# Fitting a minibinder to the helices of a UVR domain protein

The surface this binder covers is mostly helical. It combines a patch of methionine and tyrosine near the target's N-terminus, a short glycine-containing loop, and a long stretch where alanine and leucine sit among polar and charged side chains. The target is a UVR domain-containing protein from Verrucomicrobiota, and the sequence used may be just one domain of it.

Target sequence: MKSSYELAMERMGGDDEPLTKEQKQKISEIESKFKAKIAERKIFLEKSVQDALAKGSMEEAEEARNILAQEVLSLEAKAENEKEKVRNSS

Starting minibinder, 91 residues: SKREAKQELLDVFVEIADFALSLPPSDARAAHSFTDGVFSLFVANGPVTEKDLKKLLKDASKKLKGKEAASVMDLLKKFADARLRYNKAAQ

Structure prediction before any mutation:
């Protein structure tokens, strides 16, 4: 399933030139790298949310949720930036 | 070119997202709010107009109250300028 970010990148268009096998492989590696990073950060920060709720701190839970949302956005943007650089390198 | 303008716009969004992450945890709500506004305009399914971009800047100026407000406003202006350049290149 493509993210809203990936769909936006496709809608904006760009070079319609087909990707080489090497470019496709680099893009796949970038996708795997950032998906793993996002999963790791989700596990860590979701635990932070639960720890905050367990001690009754709604403020800390909200802070952790906002940090998680921000980190996911940053990682998704970086992934698309790296993939776009590969697409533009031919 | 359209391709170069797209790359510049993406570079600016990454810069905004990274700056938001550099803010203290006490600013997390404000950071998420202004980056969510930029993200919404970046992923919008349709034309993003100069009016939309001016609204983003106006809304952000109301929400930013710390010493980092000038830096955020400069980055948001950079995003707006990059989006307008993309709009022209995509004509």
């Amino acid at each position: 399933m493509k993210s809203s970010y990936e769909l936006a990148m496709e809608r904006m268009g760009g070079d319609d030139e087909p990707l080489t096998k090497e470019q496709k492989q680099k893009i796949s590696e970038i996708e795997s790298k950032f998906k793993a990073k996002i999963a790791e950060r989700k596990i860590f920060l979701e635990k932070s949310v639960q720890d905050a709720l367990a001690k009754g701190s709604m403020e800390e839970a909200e802070e952790a949720r906002n940090i998680l949302a921000q980190e996911v956005l940053s990682l998704e943007a970086k992934a698309e930036n790296e993939k776009e650089k590969v697409r533009n390198s031919s | 070119s359209k391709r170069e303008a797209k790359q510049e716009l993406l570079d600016v969004f990454v810069e905004i997202a990274d700056f938001a992450l550099s803010l203290p945890p006490s600013d997390a709500r404000a950071a998420h709010s202004f980056t969510d506004g930029v993200f919404s305009l970046f992923v919008a399914n349709g034309p993003v107009t100069e009016k939309d971009l001016k609204k983003l800047l106006k809304d952000a100026s109301k929400k930013l109250k710390g010493k980092e407000a000038a830096s955020v406003m400069d980055l948001l202006k950079k995003f707006a300028d990059a989006r307008l350049r993309y709009n022209k290149a995509a004509q």

The binder's first helix runs along the target from N88 to Q70 and also reaches Y5, M9 and M12. Its second helix covers target residues from E62 to L73, along with the N-terminal patch.

Every structure and outcome here comes from computational prediction, with no assay behind it. Each design mutates the incumbent, the best binder so far, and is compared with it. Mutations always refer to the binder.

## Design 1: A31G/D36N

Both positions lie in helix 2, where A31 grazes target Q70 and D36 has no steady partner. The binder with A31G/D36N is predicted to bind more avidly than the starting design, and it becomes the incumbent.

G31 still only grazes target Q70, and N36 brushes target L73. Elsewhere, the backbone of binder A17 gains a hydrogen bond to target Q70. Removing a negative charge may suit this glutamate-rich surface, but the contacts offer no clear explanation.

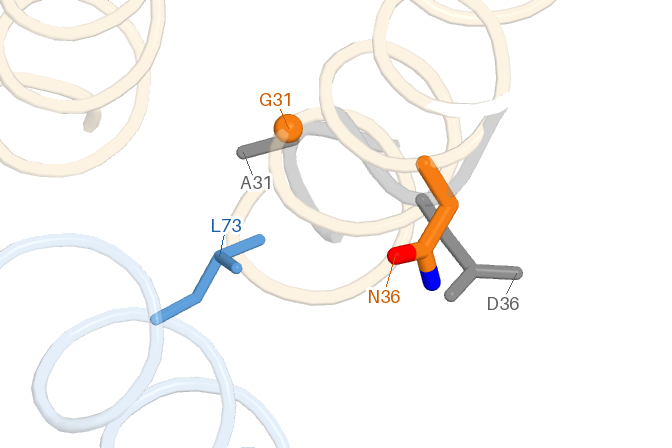
A31G/D36N near target L73, with old side chains in gray, new ones in orange and target residues in blue. Dashes in these pictures mark polar contacts in a single prediction; some don't hold up in repeat predictions, and the text doesn't count them.

## Design 2: L21Q/H32V

L21 in helix 1 rests against target Q70 and E71. H32 in helix 2 touches target A69 and hydrogen-bonds to Q70. Carrying L21Q/H32V, the binder is predicted to bind far worse than the incumbent.

Q21 makes only glancing contacts, while V32 meets target N66 and Q70 without the hydrogen bond. Binder A17 and A20 also lose contacts with target Q70, suggesting a looser fit around that glutamine.

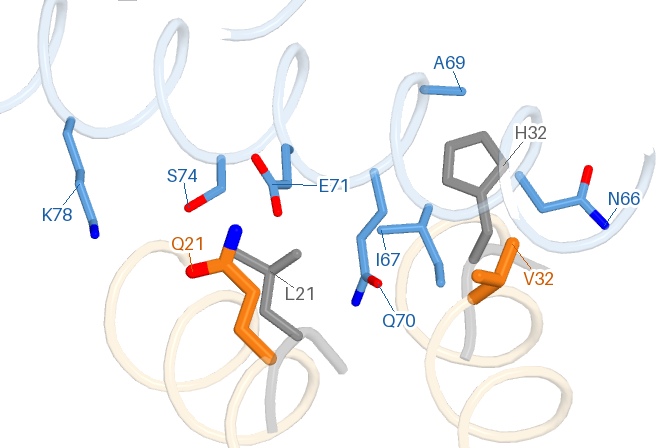
L21Q/H32V beside target N66, A69, Q70 and E71.

## Design 3: L21F

Here the leucine lying against target Q70 and E71 changes alone, to an aromatic residue. With L21F, the binder is expected to bind much less avidly.

F21 keeps the contact with target E71 but loses Q70, and binder A17 and A20 again give up contacts with that glutamine. Hydrophobicity seems insufficient here, and the rigid ring probably fits less well than leucine's branched shape.

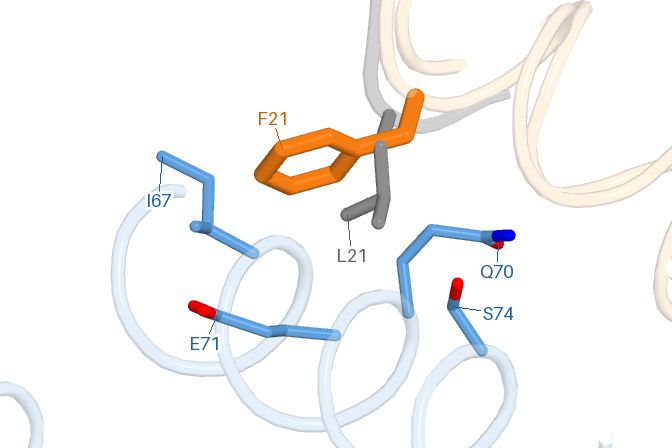
L21F with target I67, Q70, E71 and S74.

## Design 4: Q7I/L21F

L21F now accompanies a mutation of Q7, a helix 1 residue that hydrogen-bonds to target N81 and the backbone of K85. In the modelled complex, Q7I/L21F is a strongly affinity-reducing change.

I7 lies against target E84, K85 and N88, but its side chain cannot form hydrogen bonds. F21 reaches both target Q70 and E71 this time. Since L21F alone is already costly, the effect of Q7I is unclear beyond its failure to compensate.

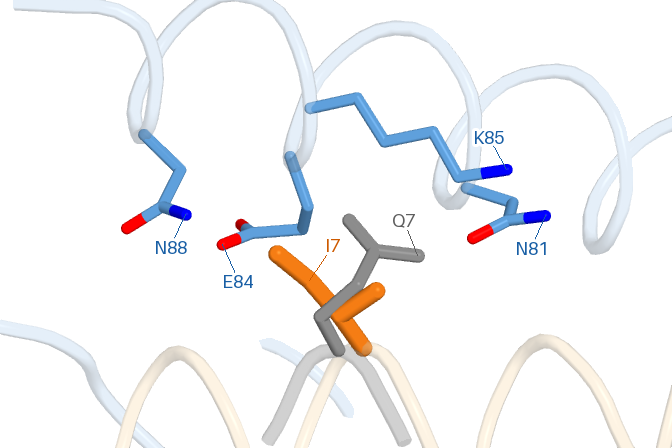
Q7I among target N81, E84, K85 and N88.

## Design 5: S1L/L10E

S1, at the binder's tip, has no lasting target contact. L10 in helix 1 nestles among target Y5, M9, N81 and E84. The binder with S1L/L10E should, by prediction, bind far less avidly than the incumbent.

No reliable bound arrangement emerges. The likelier culprit is L10E, which would put a negative charge in a partly hydrophobic site beside target E84.

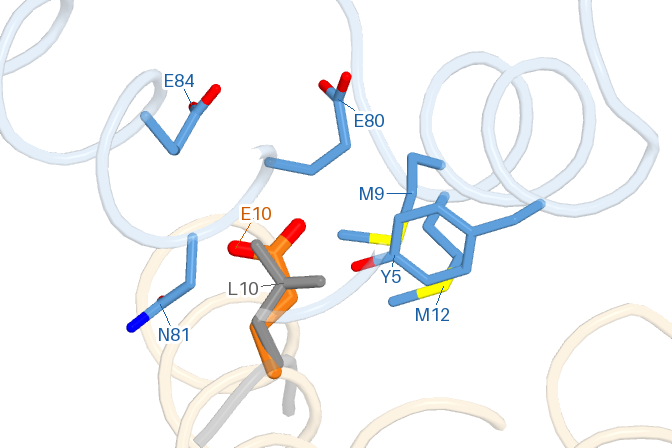
L10E with target Y5, M9, N81 and E84.

## Design 6: L10A

The same leucine, between target Y5, M9, N81 and E84, now shrinks to alanine. Carrying L10A, the binder is computed to bind better than the incumbent, and the mutation is carried forward.

A10 still touches target M9, and its backbone hydrogen-bonds to target Y5 and N81. Binder F39 also picks up target L73. A small, uncharged side chain may let these polar groups approach the helix backbone, which neither leucine nor glutamate would allow as easily.

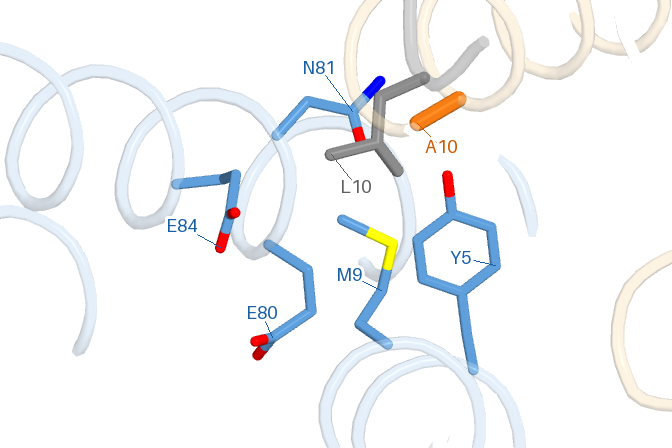
L10A with target Y5, M9, E80, N81 and E84.

## Design 7: L21T/F39S

L21 contacts target Q70 and E71, while F39 in helix 2 spans target S4, Y5 and L73. With L21T/F39S, the binder is expected to bind less avidly.

T21 only skims the surface, and S39 has no steady partner. Both are smaller and more polar than the residues they replace, so lost hydrophobic packing is a plausible cause at either site.

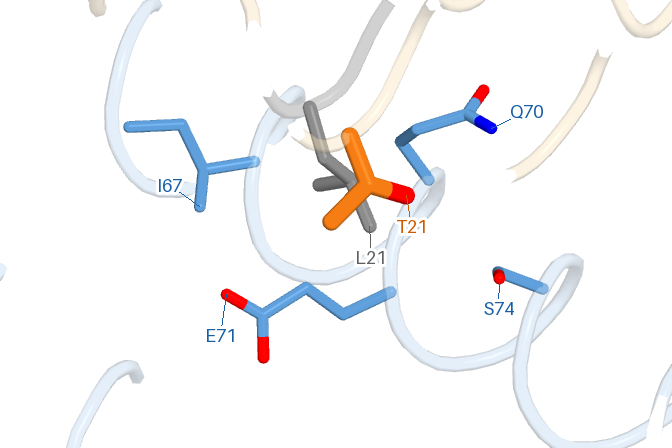
L21T near target I67, Q70, E71 and S74.

## Design 8: R3E/F39Q

R3, early in helix 1, leans on target N88, and F39 again starts against target S4, Y5 and L73. R3E/F39Q is predicted to reduce affinity sharply.

The binder cannot be placed with confidence. E3 could be repelled by target D15, and glutamine may be a poor substitute for a ring between tyrosine and leucine, but these effects cannot be separated.

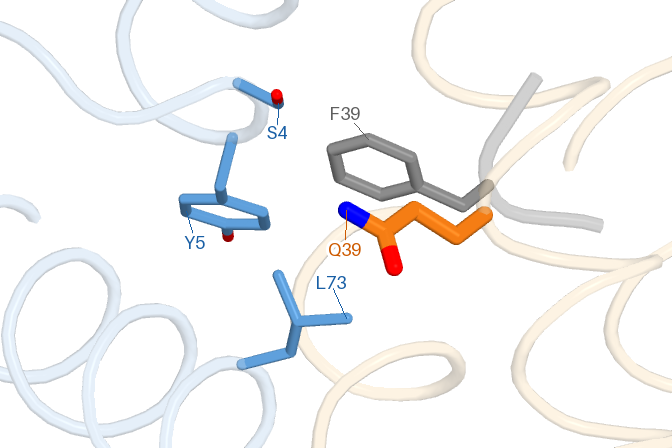
F39Q with target S4, Y5 and L73.

## Design 9: K6H/F13Y

In helix 1, K6 lies along target M9, M12 and G13, hydrogen-bonds to the M9 backbone and forms a salt bridge with E84. F13 touches target Y5, L73 and A77. The binder with K6H/F13Y is predicted to bind far less avidly than the incumbent.

The resulting complex is too uncertain to read. Histidine lacks lysine's reach and dependable charge, and tyrosine adds a hydroxyl to a largely nonpolar site. Either could contribute.

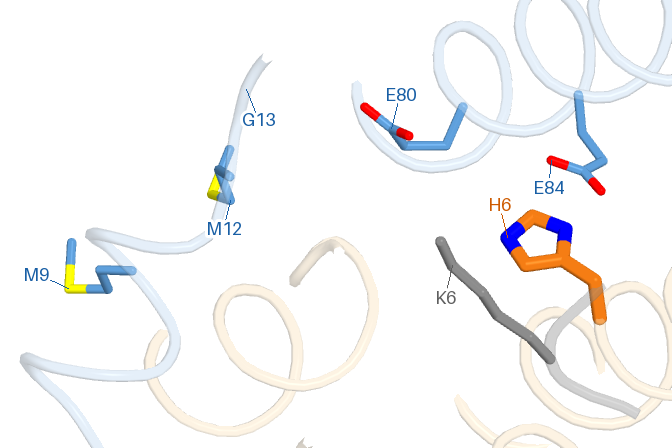
K6H near target M9, M12, G13 and E84.

## Design 10: F42W/V43A

Late in helix 2, F42 covers target Y5, M9 and M12. V43 touches target A8 and makes a backbone hydrogen bond to R11. Carrying F42W/V43A, the binder binds far worse than the incumbent in the prediction.

W42 trades target Y5 for A8, while A43 scarcely reaches target A8 or R11. The larger ring may sit awkwardly, or the smaller neighbor may leave a gap.

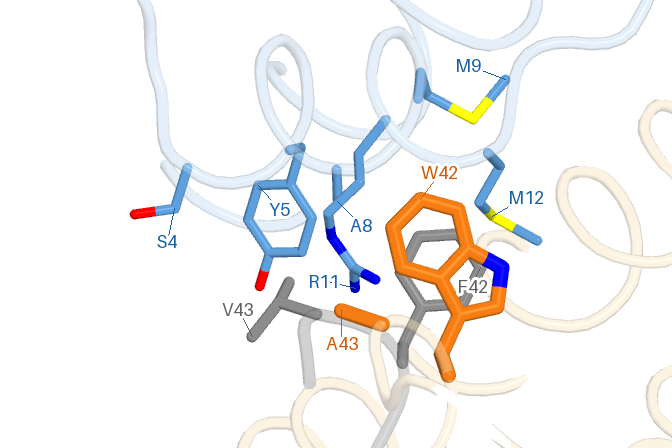
F42W/V43A against target Y5, A8, M9, R11 and M12.

## Design 11: K6T

This design changes only the lysine that links the target's M9 backbone to E84. With K6T, the binder is expected to bind much less avidly.

There is no trustworthy pose, but the single mutation shows that position 6 matters on its own. Threonine is short, neutral and less suited to a helix, so it probably cannot reproduce lysine's mix of packing and polar contacts.

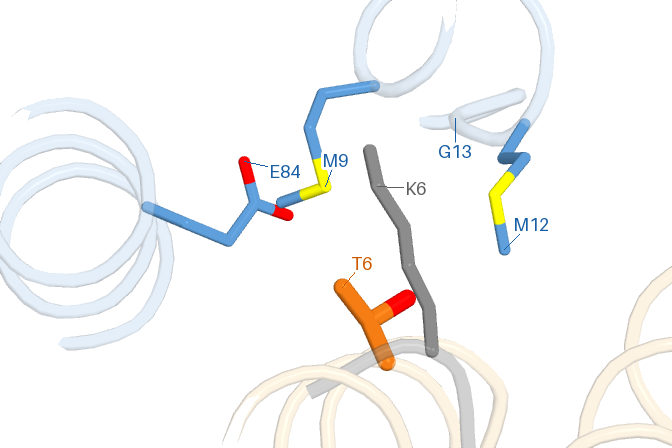
K6T laid onto the earlier design's pose, with target M9, M12, G13 and E84.

## Design 12: R3H/K6T

The same lysine mutation is paired with histidine in place of R3, which touches target N88. For the computed complex, R3H/K6T is a strongly affinity-reducing change.

Again the binder finds no convincing placement. K6T would be enough to explain this, and R3H provides no evident rescue.

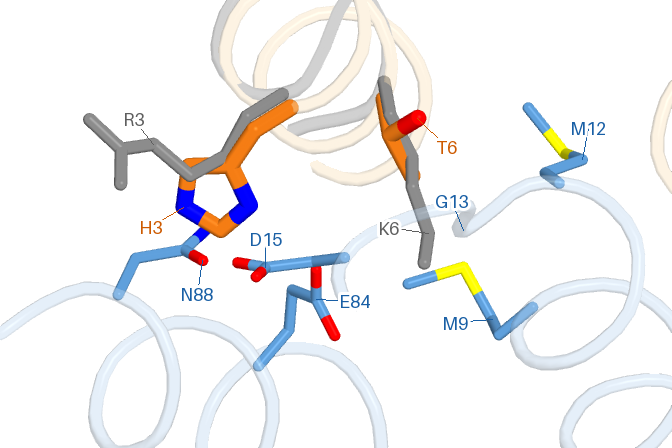
R3H/K6T laid onto the earlier design's pose, near target M9, M12, D15, E84 and N88.

## Design 13: K6I/V14N

K6 bridges the target's methionine patch and E84, while V14, farther along helix 1, rests on target A77 and K78. The binder with K6I/V14N is predicted to bind far less avidly than the incumbent.

It adopts a different pose, with I6 against target L73, E76 and A77, and N14 hydrogen-bonded to target Q70. The shift suggests that one or both original residues help hold the helix in register.

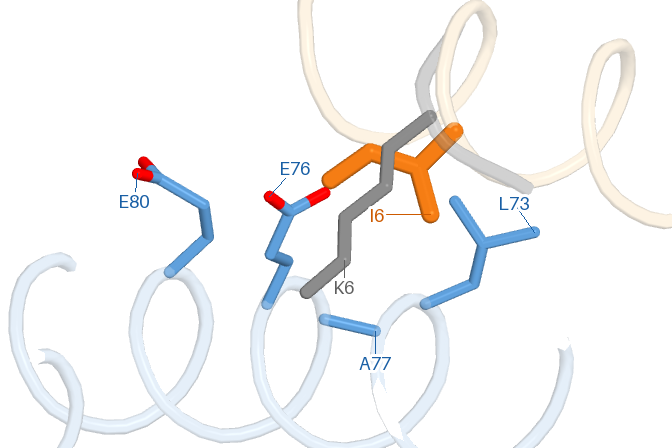
K6I with the old binder laid onto the new pose, beside target L73, E76, A77 and E80.

## Design 14: H32F/A69L

H32 touches target A69 and hydrogen-bonds to Q70. The binder's own A69, in helix 4, has no steady target contact. Carrying H32F/A69L, the binder is predicted to bind better than the incumbent and takes its place.

F32 spreads across target A69, Q70 and L73, and its backbone hydrogen-bonds to Q70. Binder L69 stays out of the interface. Broader nonpolar packing by the ring is the likely benefit, although an indirect contribution from A69L remains possible.

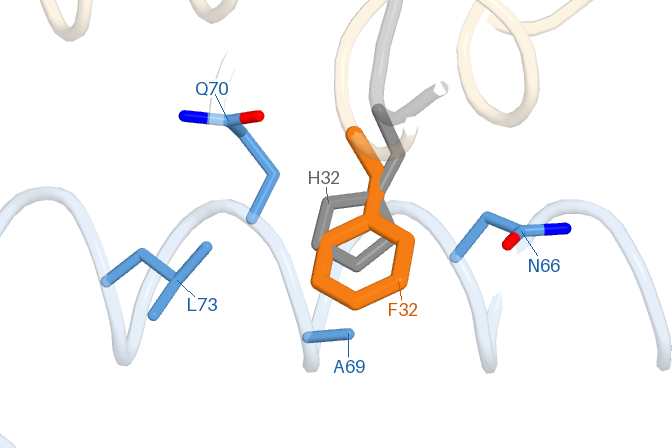
H32F with target N66, A69, Q70 and L73.

## Design 15: F42L/L84A

F42 now covers target Y5, A8, M9 and M12, whereas binder L84 in helix 4 has no lasting contact. F42L/L84A is modelled as roughly affinity-neutral, so the incumbent stays.

L42 retains target Y5 and M12, which may be enough at this position. Binder K6 loses its salt bridge to target E84, hinting that the lysine's value goes beyond that charge pair.

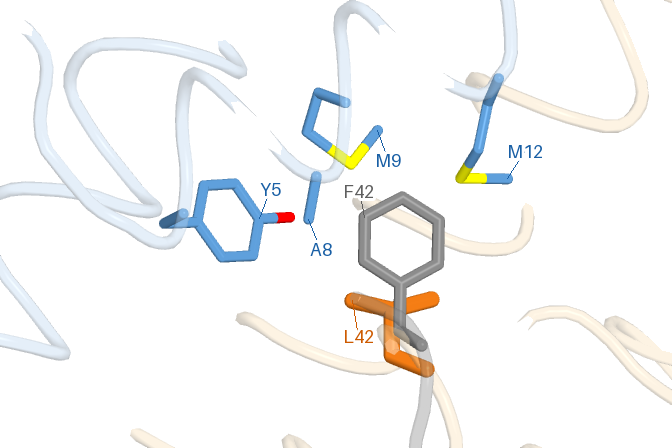
F42L against target Y5, A8, M9 and M12.

## Design 16: V14N/F32D

In the incumbent, V14 meets target K78 and N81, and F32 covers target A69, Q70 and L73. With V14N/F32D, the binder is expected to bind far less avidly.

No dependable complex is predicted. Both mutations make nonpolar contacts polar, and aspartate probably pays a high price for shedding water beside target L73. Neither mutation is tested alone.

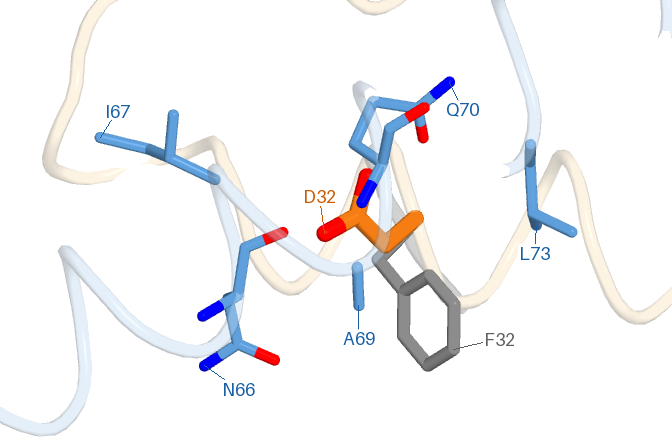
F32D laid onto the earlier design's pose, with target N66, A69, Q70 and L73.

## Design 17: N45E

N45, in the loop after helix 2, only brushes target R11. The binder with N45E is predicted to bind about as avidly as the incumbent, and the mutation is not kept.

E45 also just brushes target R11, and no salt bridge forms. Opposite charges probably gain little in such a loose contact at the interface's edge.

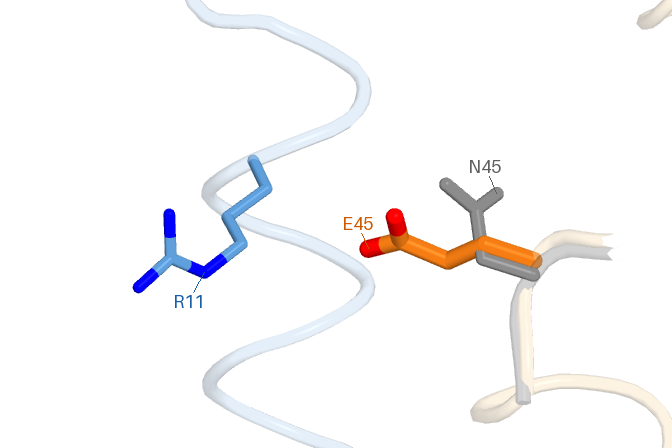
N45E near target R11.

## Design 18: K6F/A17L

K6 hydrogen-bonds to the backbone of target M9 and M12 and pairs with E84. A17, also in helix 1, sits against target S74. Carrying K6F/A17L, the binder is computed to bind far worse than the incumbent.

Its position on the target becomes uncertain. Phenylalanine cannot supply lysine's polar bonds, and leucine may crowd the close approach to target S74.

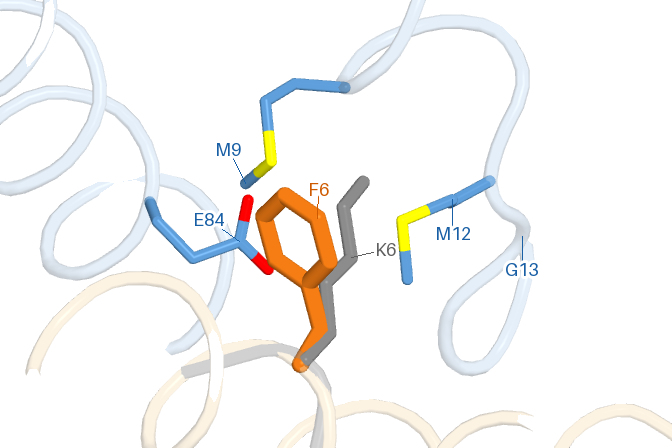
K6F laid onto the earlier design's pose, with target M9, M12, G13 and E84.

## Design 19: L9E/Y86Q

L9 in helix 1 and Y86 in helix 4 both touch target M12, and Y86 hydrogen-bonds to the target's G13 backbone. With L9E/Y86Q, the binder is expected to bind much less avidly.

The prediction settles on no credible pose. The polar replacements may dismantle the hydrophobic cradle around target M12, or disturb the binder's own fold.

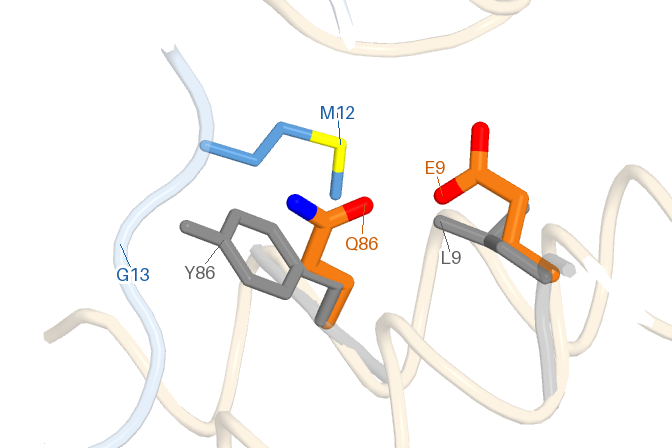
L9E/Y86Q laid onto the earlier design's pose, beside target M12 and G13.

## The final binder

Design 14 is the best overall. It carries L10A/A31G/H32F/D36N/A69L and is predicted to bind far better than the starting design, with a confidently modelled interface.

Final sequence: SKREAKQELADVFVEIADFALSLPPSDARAGFSFTNGVFSLFVANGPVTEKDLKKLLKDASKKLKGKELASVMDLLKKFADARLRYNKAAQ

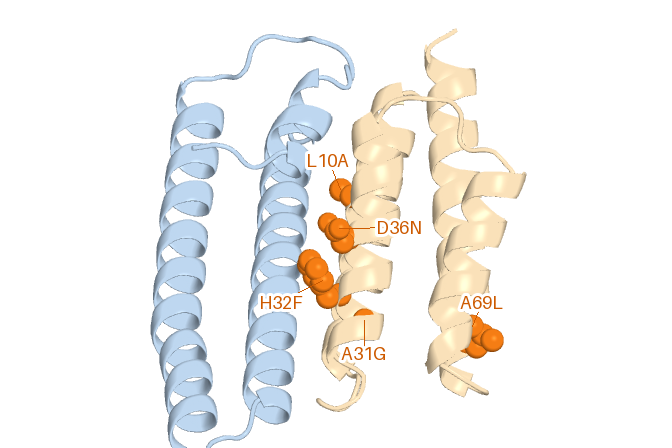
The final complex, with the target in pale blue, the binder in pale orange and side chains that differ from the start as orange spheres.

## What this target wants from a binder

The clearest preferences come from single mutations in helix 1. The predictions favor lysine at binder position 6, reaching the target's M9 and M12 backbone and E84. They favor alanine at position 10, close to target N81, and leucine over phenylalanine at position 21, beside target E71.

Paired mutations give more tentative guidance. The predictions favor phenylalanine at binder position 32, over target A69, Q70 and L73, and at position 39, between target Y5 and L73. They also favor hydrophobic side chains around target M12, supplied by binder L9, Y86 and either phenylalanine or leucine at 42. Binder V14, A17 and V43 seem worth keeping, while loop position 45 accepts asparagine or glutamate.

The changes to avoid, on these predictions, are replacing binder K6, putting acidic residues at positions 9, 10 or 32, and making positions 21 or 39 polar. Extra bulk appears useful only where the target offers a surface that fits it.